Fitting a nanobody to a DUF3888 domain-containing protein from Bacillaceae

The site on this Bacillaceae DUF3888 domain-containing protein posed a problem of mixed chemistry. Loop tryptophans and a nonpolar stretch of helix lay among charged side chains and exposed backbone, so a binder had to cover greasy surfaces without stranding the polar groups beside them. All structures and outcomes here were computed, and none was measured.

Target sequence: MKRYIIIGMSMLMLSSSLFFKEARAYNRDSKDFPQFSQSSKDNHQLYGYFFLDLFQDEIFQSIKEYYNDSTINGYATPWWQKYDMVRITQGNSHKDIKGFSYVLKITLLPSNGNGKIFGTDTLYFAVEPMRINKQNLPKNLPAIKLIKYDHKEAPTKK

Starting nanobody (VHH): QVQLVESGGGSVQAGGSLRLSCAASGRTSRISIMAWFRQAPGKERENVAVIITNIGETYYAESVKGRFTISRDNAKNTVYLQMNSLKPEDTAVYYCAAPEPSPFGGSPRDPKEYWGQGTQVTVSS

A model of the two together, with the target as the first chain:
Amino acid sequence: MKRYIIIGMSMLMLSSSLFFKEARAYNRDSKDFPQFSQSSKDNHQLYGYFFLDLFQDEIFQSIKEYYNDSTINGYATPWWQKYDMVRITQGNSHKDIKGFSYVLKITLLPSNGNGKIFGTDTLYFAVEPMRINKQNLPKNLPAIKLIKYDHKEAPTKK
Amino acid sequence: QVQLVESGGGSVQAGGSLRLSCAASGRTSRISIMAWFRQAPGKERENVAVIITNIGETYYAESVKGRFTISRDNAKNTVYLQMNSLKPEDTAVYYCAAPEPSPFGGSPRDPKEYWGQGTQVTVSS
């Protein structure tokens, strides 16, 4: 009885100390503090880039698997929907989404280093933020999973 | 590295037409998309039309659909905006623009975008 209680309290205290230290890193210097745009469009575009940065490995892997073309190394932004290239909605009980809190809809144009556009592609990911940075996840419950790949082929240039 | 130069702006009566040109020069082989944007006084810049290079696939803002046509000269790195049935609300500075594709594994927070200096279009009643 005494040994279990002592060990449990020590681990909790250490975890709380580390968490509190990281939470205090927030910058409060008003001269160097980032300014926040009043523009809803600018903010929406930045959310899109934030999600692209967060999931770049999963996005690139999905594109490589779809095309099987090693020359693809980048993407162009769909400028007709520049502010809405990433959309998000809540997850539901559908079998491919069950166990994930969100679905992302990402539109981009895979490209190579020489300006070739391979298509206008829309990728749908099921995402569970609570599983990001978790170890030893079940294979059927990753933090992010591709659930649909819609390809609209760019007309061919020869 | 890439320079974009607009031309063809000016003043016209409502119902008239103008043709804008955008000439691209420099290292244009990486340019996959060219676009027109416009900014009216007191408003945010908005997309007008987009063309995907080499193929002519096009996209238009709803406000200009059926009146404006974006096209590209395949022999030159030049994009056009044919503007017909012009309205006073089309009055704006028109910008030609082209993004560079972003590499995977790089940061999209600093994407390379090329913008022209703009050309004024004024449509009077």
């Amino acid at each position: 009885m005494k040994r279990y209680i002592i060990i449990g309290m020590s681990m909790l205290m250490l975890s709380s100390s580390l968490f509190f230290k990281e939470a205090r890193a927030y910058n409060r210097d008003s001269k160097d503090f980032p300014q926040f745009s009043q523009s809803s469009k600018d903010n929406h575009q930045l959310y899109g880039y934030f999600f692209l940065d967060l999931f770049q490995d999963e996005i690139f892997q999905s594109i490589k698997e779809y095309y099987n073309d090693s020359t693809i190394n980048g993407y162009a932004t769909p400028w007709w929907q520049k502010y809405d290239m990433v959309r998000i909605t809540q997850g539901n009980s559908h079998k491919d989404i069950k166990g994930f809190s969100y679905v992302l809809k990402i539109t981009l144009l895979p490209s190579n280093g020489n300006g070739k556009i391979f298509g206008t592609d829309t990728l749908y990911f099921a995402v569970e933020p609570m599983r990001i940075n978790k170890q030893n996840l079940p294979k059927n419950l990753p933090a992010i999973k591709l659930i649909k790949y819609d390809h609209k082929e760019a007309p061919t240039k020869k | 590295q890439v320079q974009l130069v607009e031309s063809g702006g000016g003043s016209v009566q409502a119902g008239g037409s103008l043709r804008l040109s955008c000439a691209a020069s420099g290292r244009t082989s990486r340019i996959s998309i060219m676009a027109w944007f416009r900014q009216a006084p007191g408003k945010e810049r908005e997309n007008v039309a987009v063309i995907i290079t080499n193929i002519g696939e096009t996209y238009y803002a709803e406000s200009v659909k059926g009146r404006f046509t974006i096209s590209r000269d395949n022999a030159k790195n030049t994009v056009y905006l044919q503007m017909n049935s012009l309205k006073p609300e089309d009055t704006a500075v028109y910008y030609c623009a082209a993004p560079e594709p972003s590499p995977f594994g790089g940061s999209p927070r600093d994407p390379k975008e090329y913008w022209g200096q703009g050309t004024q279009v004024t449509v009077s009643s």

Numbering runs sequentially along each chain and follows no antibody scheme. Every replacement was made in the binder, on the best design so far, which I call the reference.

The first trial was Pro99Leu, in CDR3, where the proline packed against the target's Trp79. The variant was predicted to gain a great deal of affinity and became the reference. Leucine kept Trp79 and also reached the target's Ala76 and Thr77, probably filling space that the compact proline left open. Elsewhere, binder Ile33 met Trp79 and binder Pro101 met target Gly115, although the hydrogen bond from binder Ser32 to that glycine's backbone disappeared.

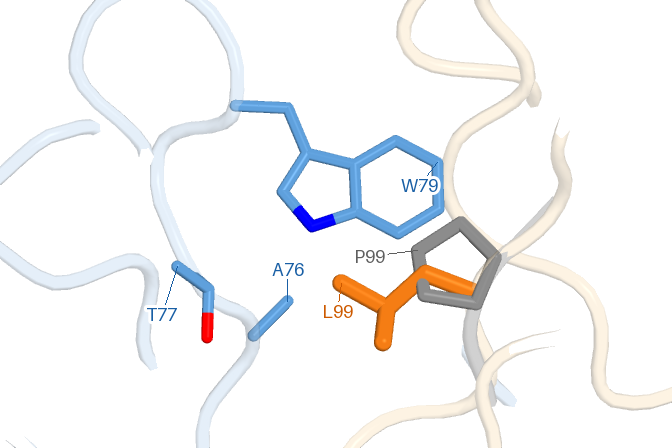
Pro99Leu beside target Ala76, Thr77 and Trp79, with the old side chain gray, the new one orange and target residues blue. These views use one predicted model apiece and draw its polar contacts as dashes; the text counts only contacts that most of the models share.

Next came Leu99Ile, changing the shape of the side chain that touched target Ala76, Thr77 and Trp79. The bottom line was poorer predicted binding, so leucine stayed. Isoleucine held only Trp79, and new contacts from binder Ile33 and Arg109 did not compensate. The isomers are similarly greasy, which suggests that branching next to the backbone was a poorer fit.

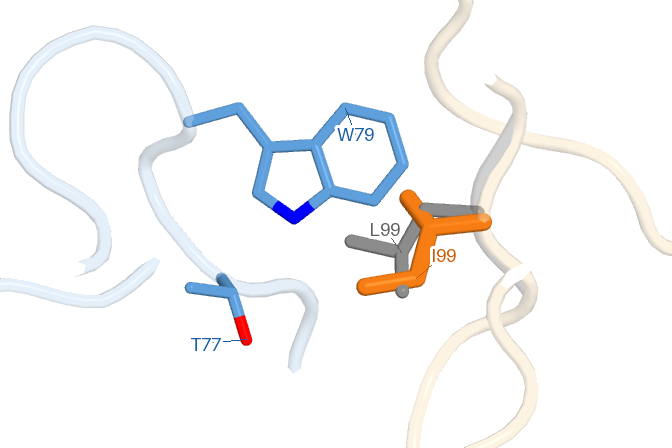
Leu99Ile with target Thr77 and Trp79, the old binder laid onto the new pose.

Phe104Tyr added a hydroxyl to a CDR3 ring that lay against the target's Gln56, Ile59, Phe60, Ile63 and Asn73 through Tyr75. This trial was a predicted regression from the reference. Tyrosine kept the backbone hydrogen bond to Asn73 and gained a hydrogen bond to target Asp57, but packed only against Gln56 and Phe60. Satisfying the hydroxyl apparently drew the ring out of its nonpolar seat.

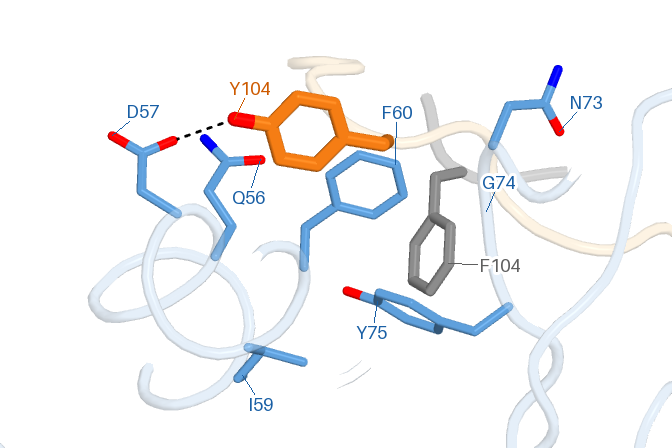
Phe104Tyr among target Gln56, Asp57, Ile59, Phe60, Asn73, Gly74 and Tyr75.

Ala35Gln replaced a CDR1 methyl group resting on the target's Trp79. The variant was predicted to lose much of its affinity. No reliable pose emerged, so I can only infer that a long polar side chain had no room against the tryptophan.

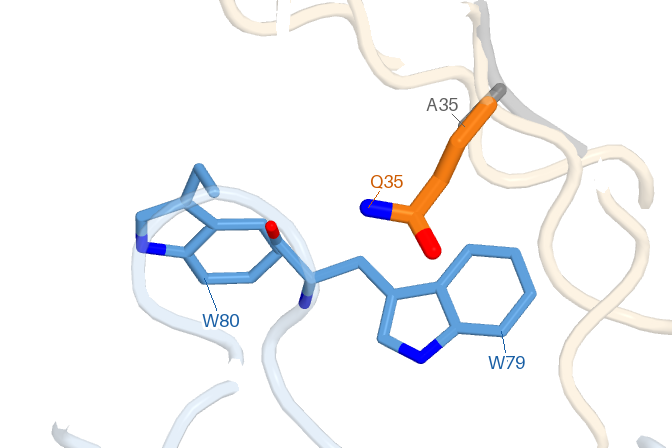
Ala35Gln near target Trp79 and Trp80, the variant laid onto the earlier design's pose.

Asp110Gly removed a CDR3 carboxylate that had no consistent contact with the target. Predicted binding improved, and this design, which also carried Leu99, became the reference. Glycine itself only grazed the target's Tyr49 and Tyr75, but neighbouring binder Pro111 now packed against Tyr75, Ala76 and Thr77. Added backbone freedom, or the loss of the charge, may have let the loop settle closer.

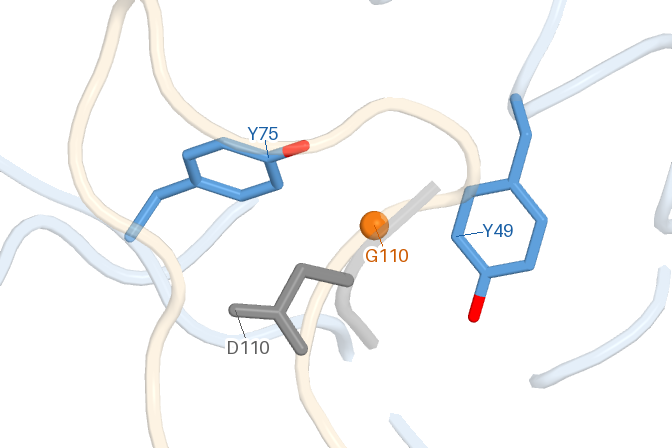
Asp110Gly with target Tyr49 and Tyr75, the old binder laid onto the new pose.

Phe104Asp exchanged the ring lying on target Ile59, Phe60, Ile63 and Asn73 through Tyr75 for a short acid. The prediction fell far below the reference, with no trustworthy pose. Aspartate probably both surrendered the packing and brought a charge to a greasy surface. Like the tyrosine result, this pointed to a need for a nonpolar side chain.

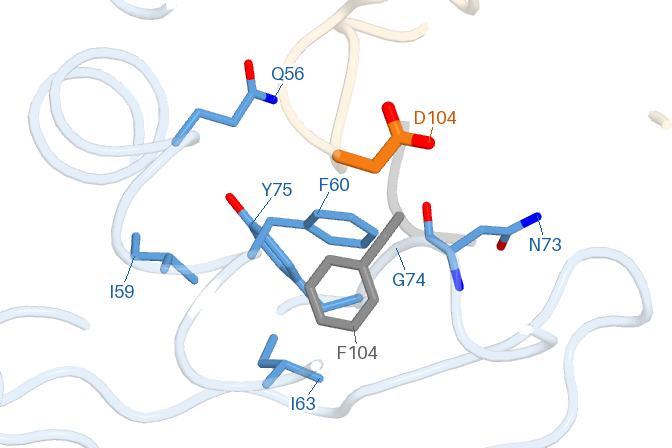
Phe104Asp with target Gln56, Ile59, Phe60, Ile63, Asn73, Gly74 and Tyr75.

Gly56Pro altered a CDR2 residue that only brushed the target's Lys157. The variant kept about the same predicted affinity and was not carried forward. Proline packed against target Pro155, but this contact near the end of the target chain seemed to add little.

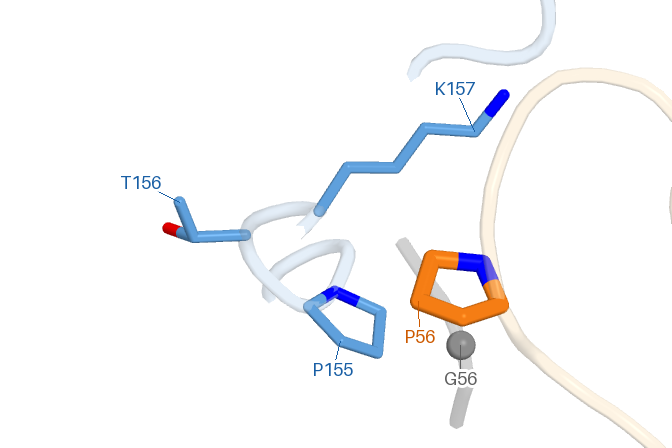
Gly56Pro beside target Pro155, Thr156 and Lys157.

Pro101Leu changed the CDR3 proline sitting on the target's Ser111 and Gly115. The modelled result was poorer binding. Leucine kept those partners and added target Ala76, and the binder gained contacts through Asn54 and Leu99. However, binder Pro111 lost Ala76 and binder Ser32 lost target Ile117. The larger, more flexible residue may have unsettled the surrounding fit.

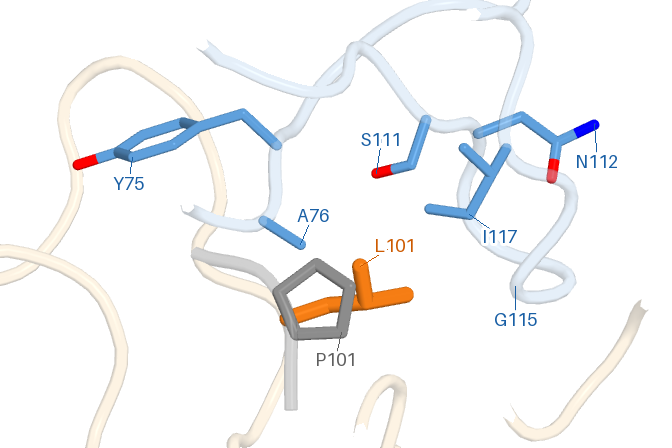
Pro101Leu among target Tyr75, Ala76, Ser111, Asn112, Gly115 and Ile117.

Leu99Ile was then tried on the Gly110 background, where leucine touched target Ala76 and Trp79. It was again a predicted step down from the reference. Isoleucine retained only Trp79, and a hydrogen bond from the binder's Arg45 backbone to target Lys41 was lost. The repeat supported the idea that leucine's reach toward Ala76 mattered.

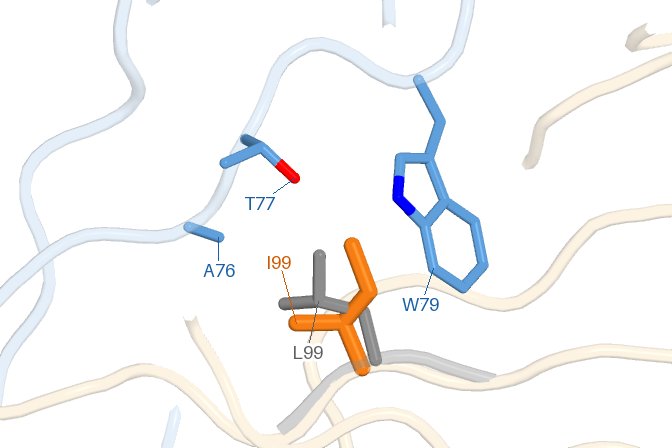
Leu99Ile beside target Ala76, Thr77 and Trp79.

Pro101Gln put an amide in place of the proline contacting target Ser111 and Gly115. This variant lost affinity in the prediction. Glutamine hydrogen-bonded to Ser111 and the backbone of target Asn112, but the original packing went, and binder Pro111 again left Ala76. With both a greasy and a polar substitute faring worse, proline's compact shape and backbone restraint looked like the useful features.

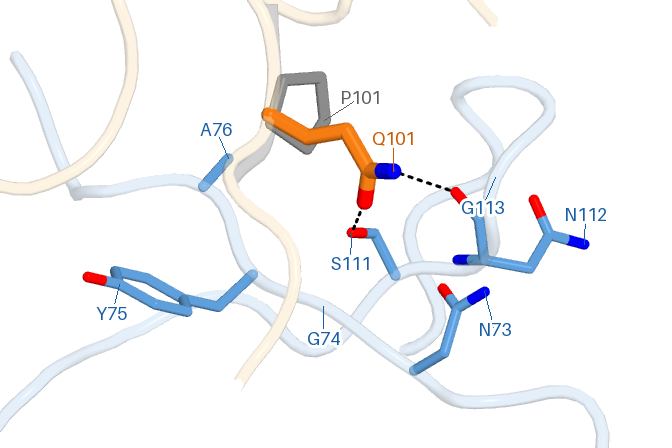
Pro101Gln with target Asn73 through Ala76 and Ser111 through Gly113.

Glu113Ile replaced a CDR3 glutamate that lay against the target's Trp79 and formed a salt bridge with its Lys82. The bottom line was far poorer predicted binding, with no dependable pose. Glutamate can offer methylene groups to a ring and a carboxylate to a lysine at once. Isoleucine cannot pair with the charge, which probably contributed to the drop.

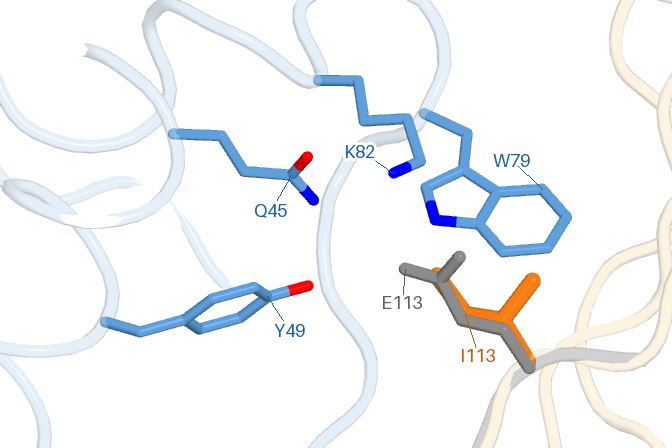
Glu113Ile near target Gln45, Tyr49, Trp79 and Lys82, the variant laid onto the earlier design's pose.

Ala98Val enlarged a CDR3 residue that made only glancing contact with target Trp79. The model placed it below the reference. Valine found no steady partner and the pose shifted, taking binder Ala35 and Phe37 off Trp79. New interactions, including a salt bridge from binder Glu44 to target Lys41, did not make up the difference. The extra bulk likely disturbed the binder's fit around the tryptophan.

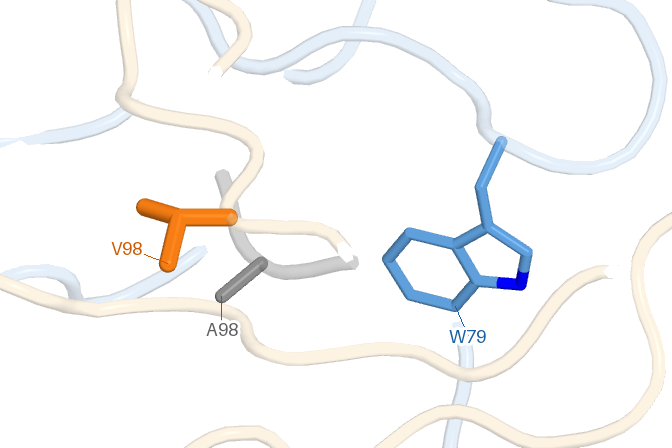
Ala98Val beside target Trp79.

Gly106Arg put a long cation at a CDR3 position that skimmed the target's Gln56. Predicted affinity was essentially retained, and the reference stood. Arginine likewise only skimmed Gln56, suggesting that there was room for it but little to engage.

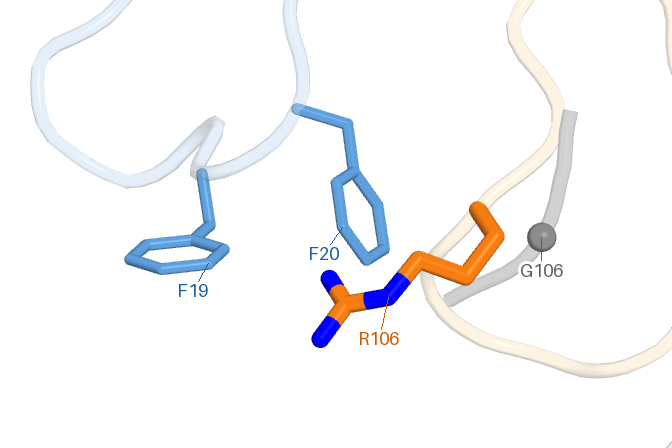
Gly106Arg with target Phe19 and Phe20, the old binder laid onto the new pose.

Gly105Lys changed the adjacent residue, whose backbone hydrogen-bonded to target Gln56. Computed binding was largely unaffected, so glycine stayed. Lysine traded that bond for a salt bridge with target Asp57, while binder Arg109 picked up target Tyr26. The exchange may simply have been even, since exposed ion pairs compete with water.

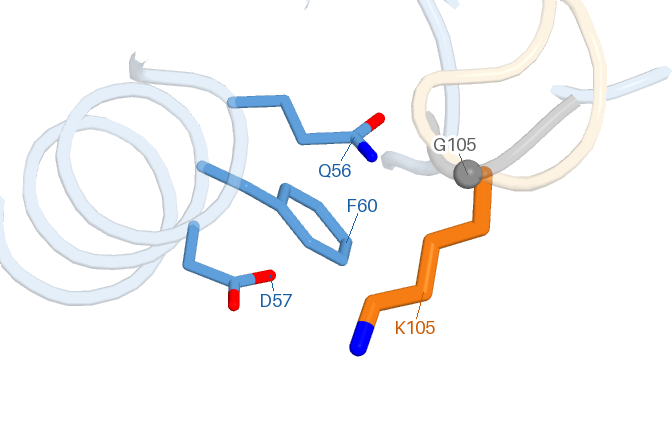
Gly105Lys beside target Gln56, Asp57 and Phe60.

Val50Ile added a carbon to a CDR2 side chain touching the target's Trp79 and Trp80. It was a predicted regression from the reference. Isoleucine kept both tryptophans, while binder Pro101 gained target Ala76 and binder Glu44 lost its hydrogen bond to the backbone of target Lys41. Crowding is possible, but the contacts did not clearly explain the result.

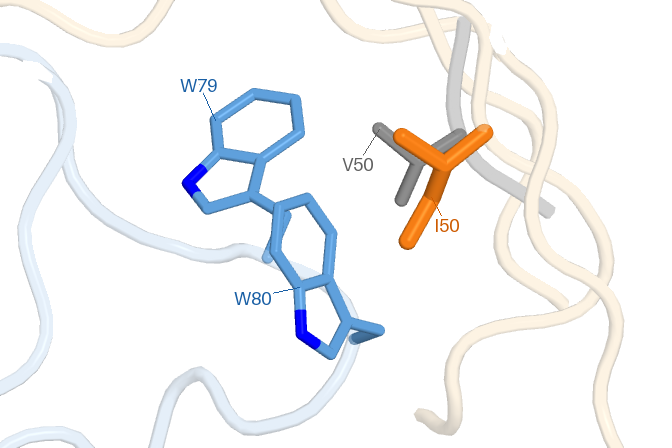
Val50Ile against target Trp79 and Trp80.

Tyr59Asn shrank a CDR2 aromatic residue that rested on target Trp80. The variant held roughly the same predicted affinity and was not adopted. Asparagine still touched Trp80, so a full ring seemed unnecessary there.

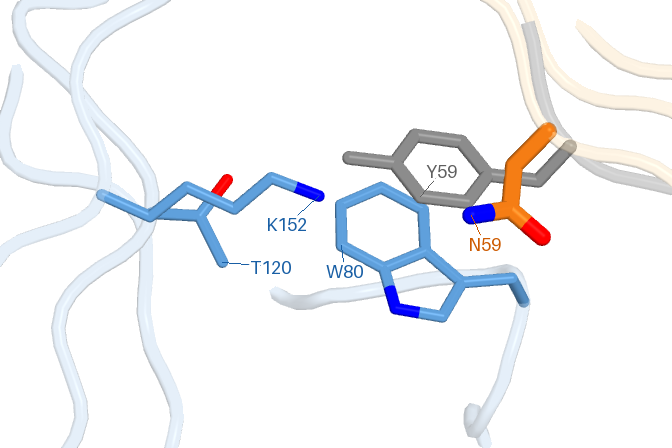
Tyr59Asn with target Trp80, Thr120 and Lys152.

Gly56Ala added a methyl to the CDR2 glycine that grazed target Lys157. Predicted binding was about unchanged, and glycine was kept. Alanine made no lasting target contact. Together with the proline result, this suggested a tolerant position at the edge of the interface.

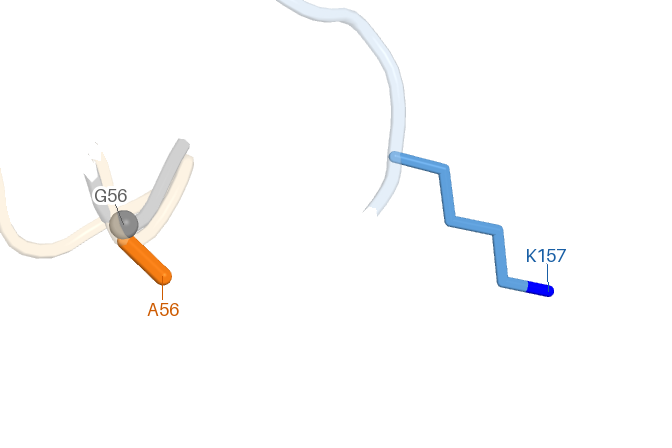
Gly56Ala near target Lys157.

The best design overall was Pro99Leu/Asp110Gly. Its predicted binding was far better than that of the starting nanobody, and its interface was modelled with confidence.

Final sequence: QVQLVESGGGSVQAGGSLRLSCAASGRTSRISIMAWFRQAPGKERENVAVIITNIGETYYAESVKGRFTISRDNAKNTVYLQMNSLKPEDTAVYYCAALEPSPFGGSPRGPKEYWGQGTQVTVSS

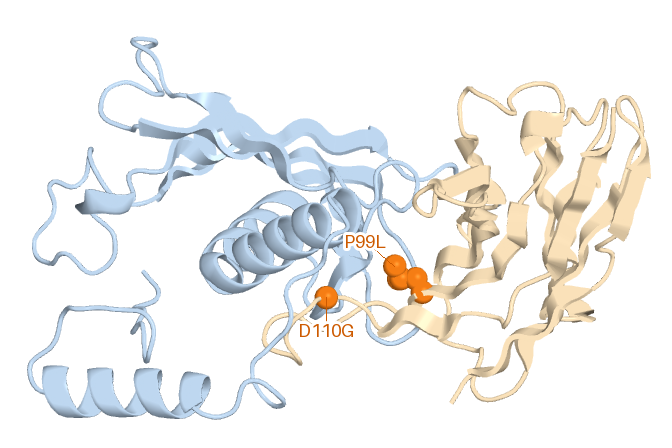
The whole final complex, with the target pale blue, the binder pale orange and side chains that differ from the start as orange spheres.

Taken together, the predictions favored a closely fitted cover over the target's Trp79 and Trp80. On the binder, that meant small alanines at 35 and 98, valine at 50, leucine at 99 to reach target Ala76, and glutamate at 113 to touch Trp79 while pairing with target Lys82. Binder Ile33, Phe37, Ile52 and Ala97 completed the cover but were never varied.

The other anchor was binder Phe104, with its nonpolar ring on target Ile59, Phe60 and Ile63 and its backbone bonded to target Asn73. The predictions also favored proline at binder position 101, and glycine at 110, which accompanied closer packing of Pro111 on the target's Tyr75 strand. Binder positions 56, 59, 105 and 106 tolerated the replacements tried, without predicted benefit.

The changes that the predictions disfavored were extra bulk at binder positions 35, 50 and 98, branching next to the backbone at 99, polar groups at 104, and loss of the proline at 101 or the acid at 113. None of the new hydrogen bonds or salt bridges came with a predicted gain, whereas both improvements came with added packing around the target's Tyr75 to Trp79 segment.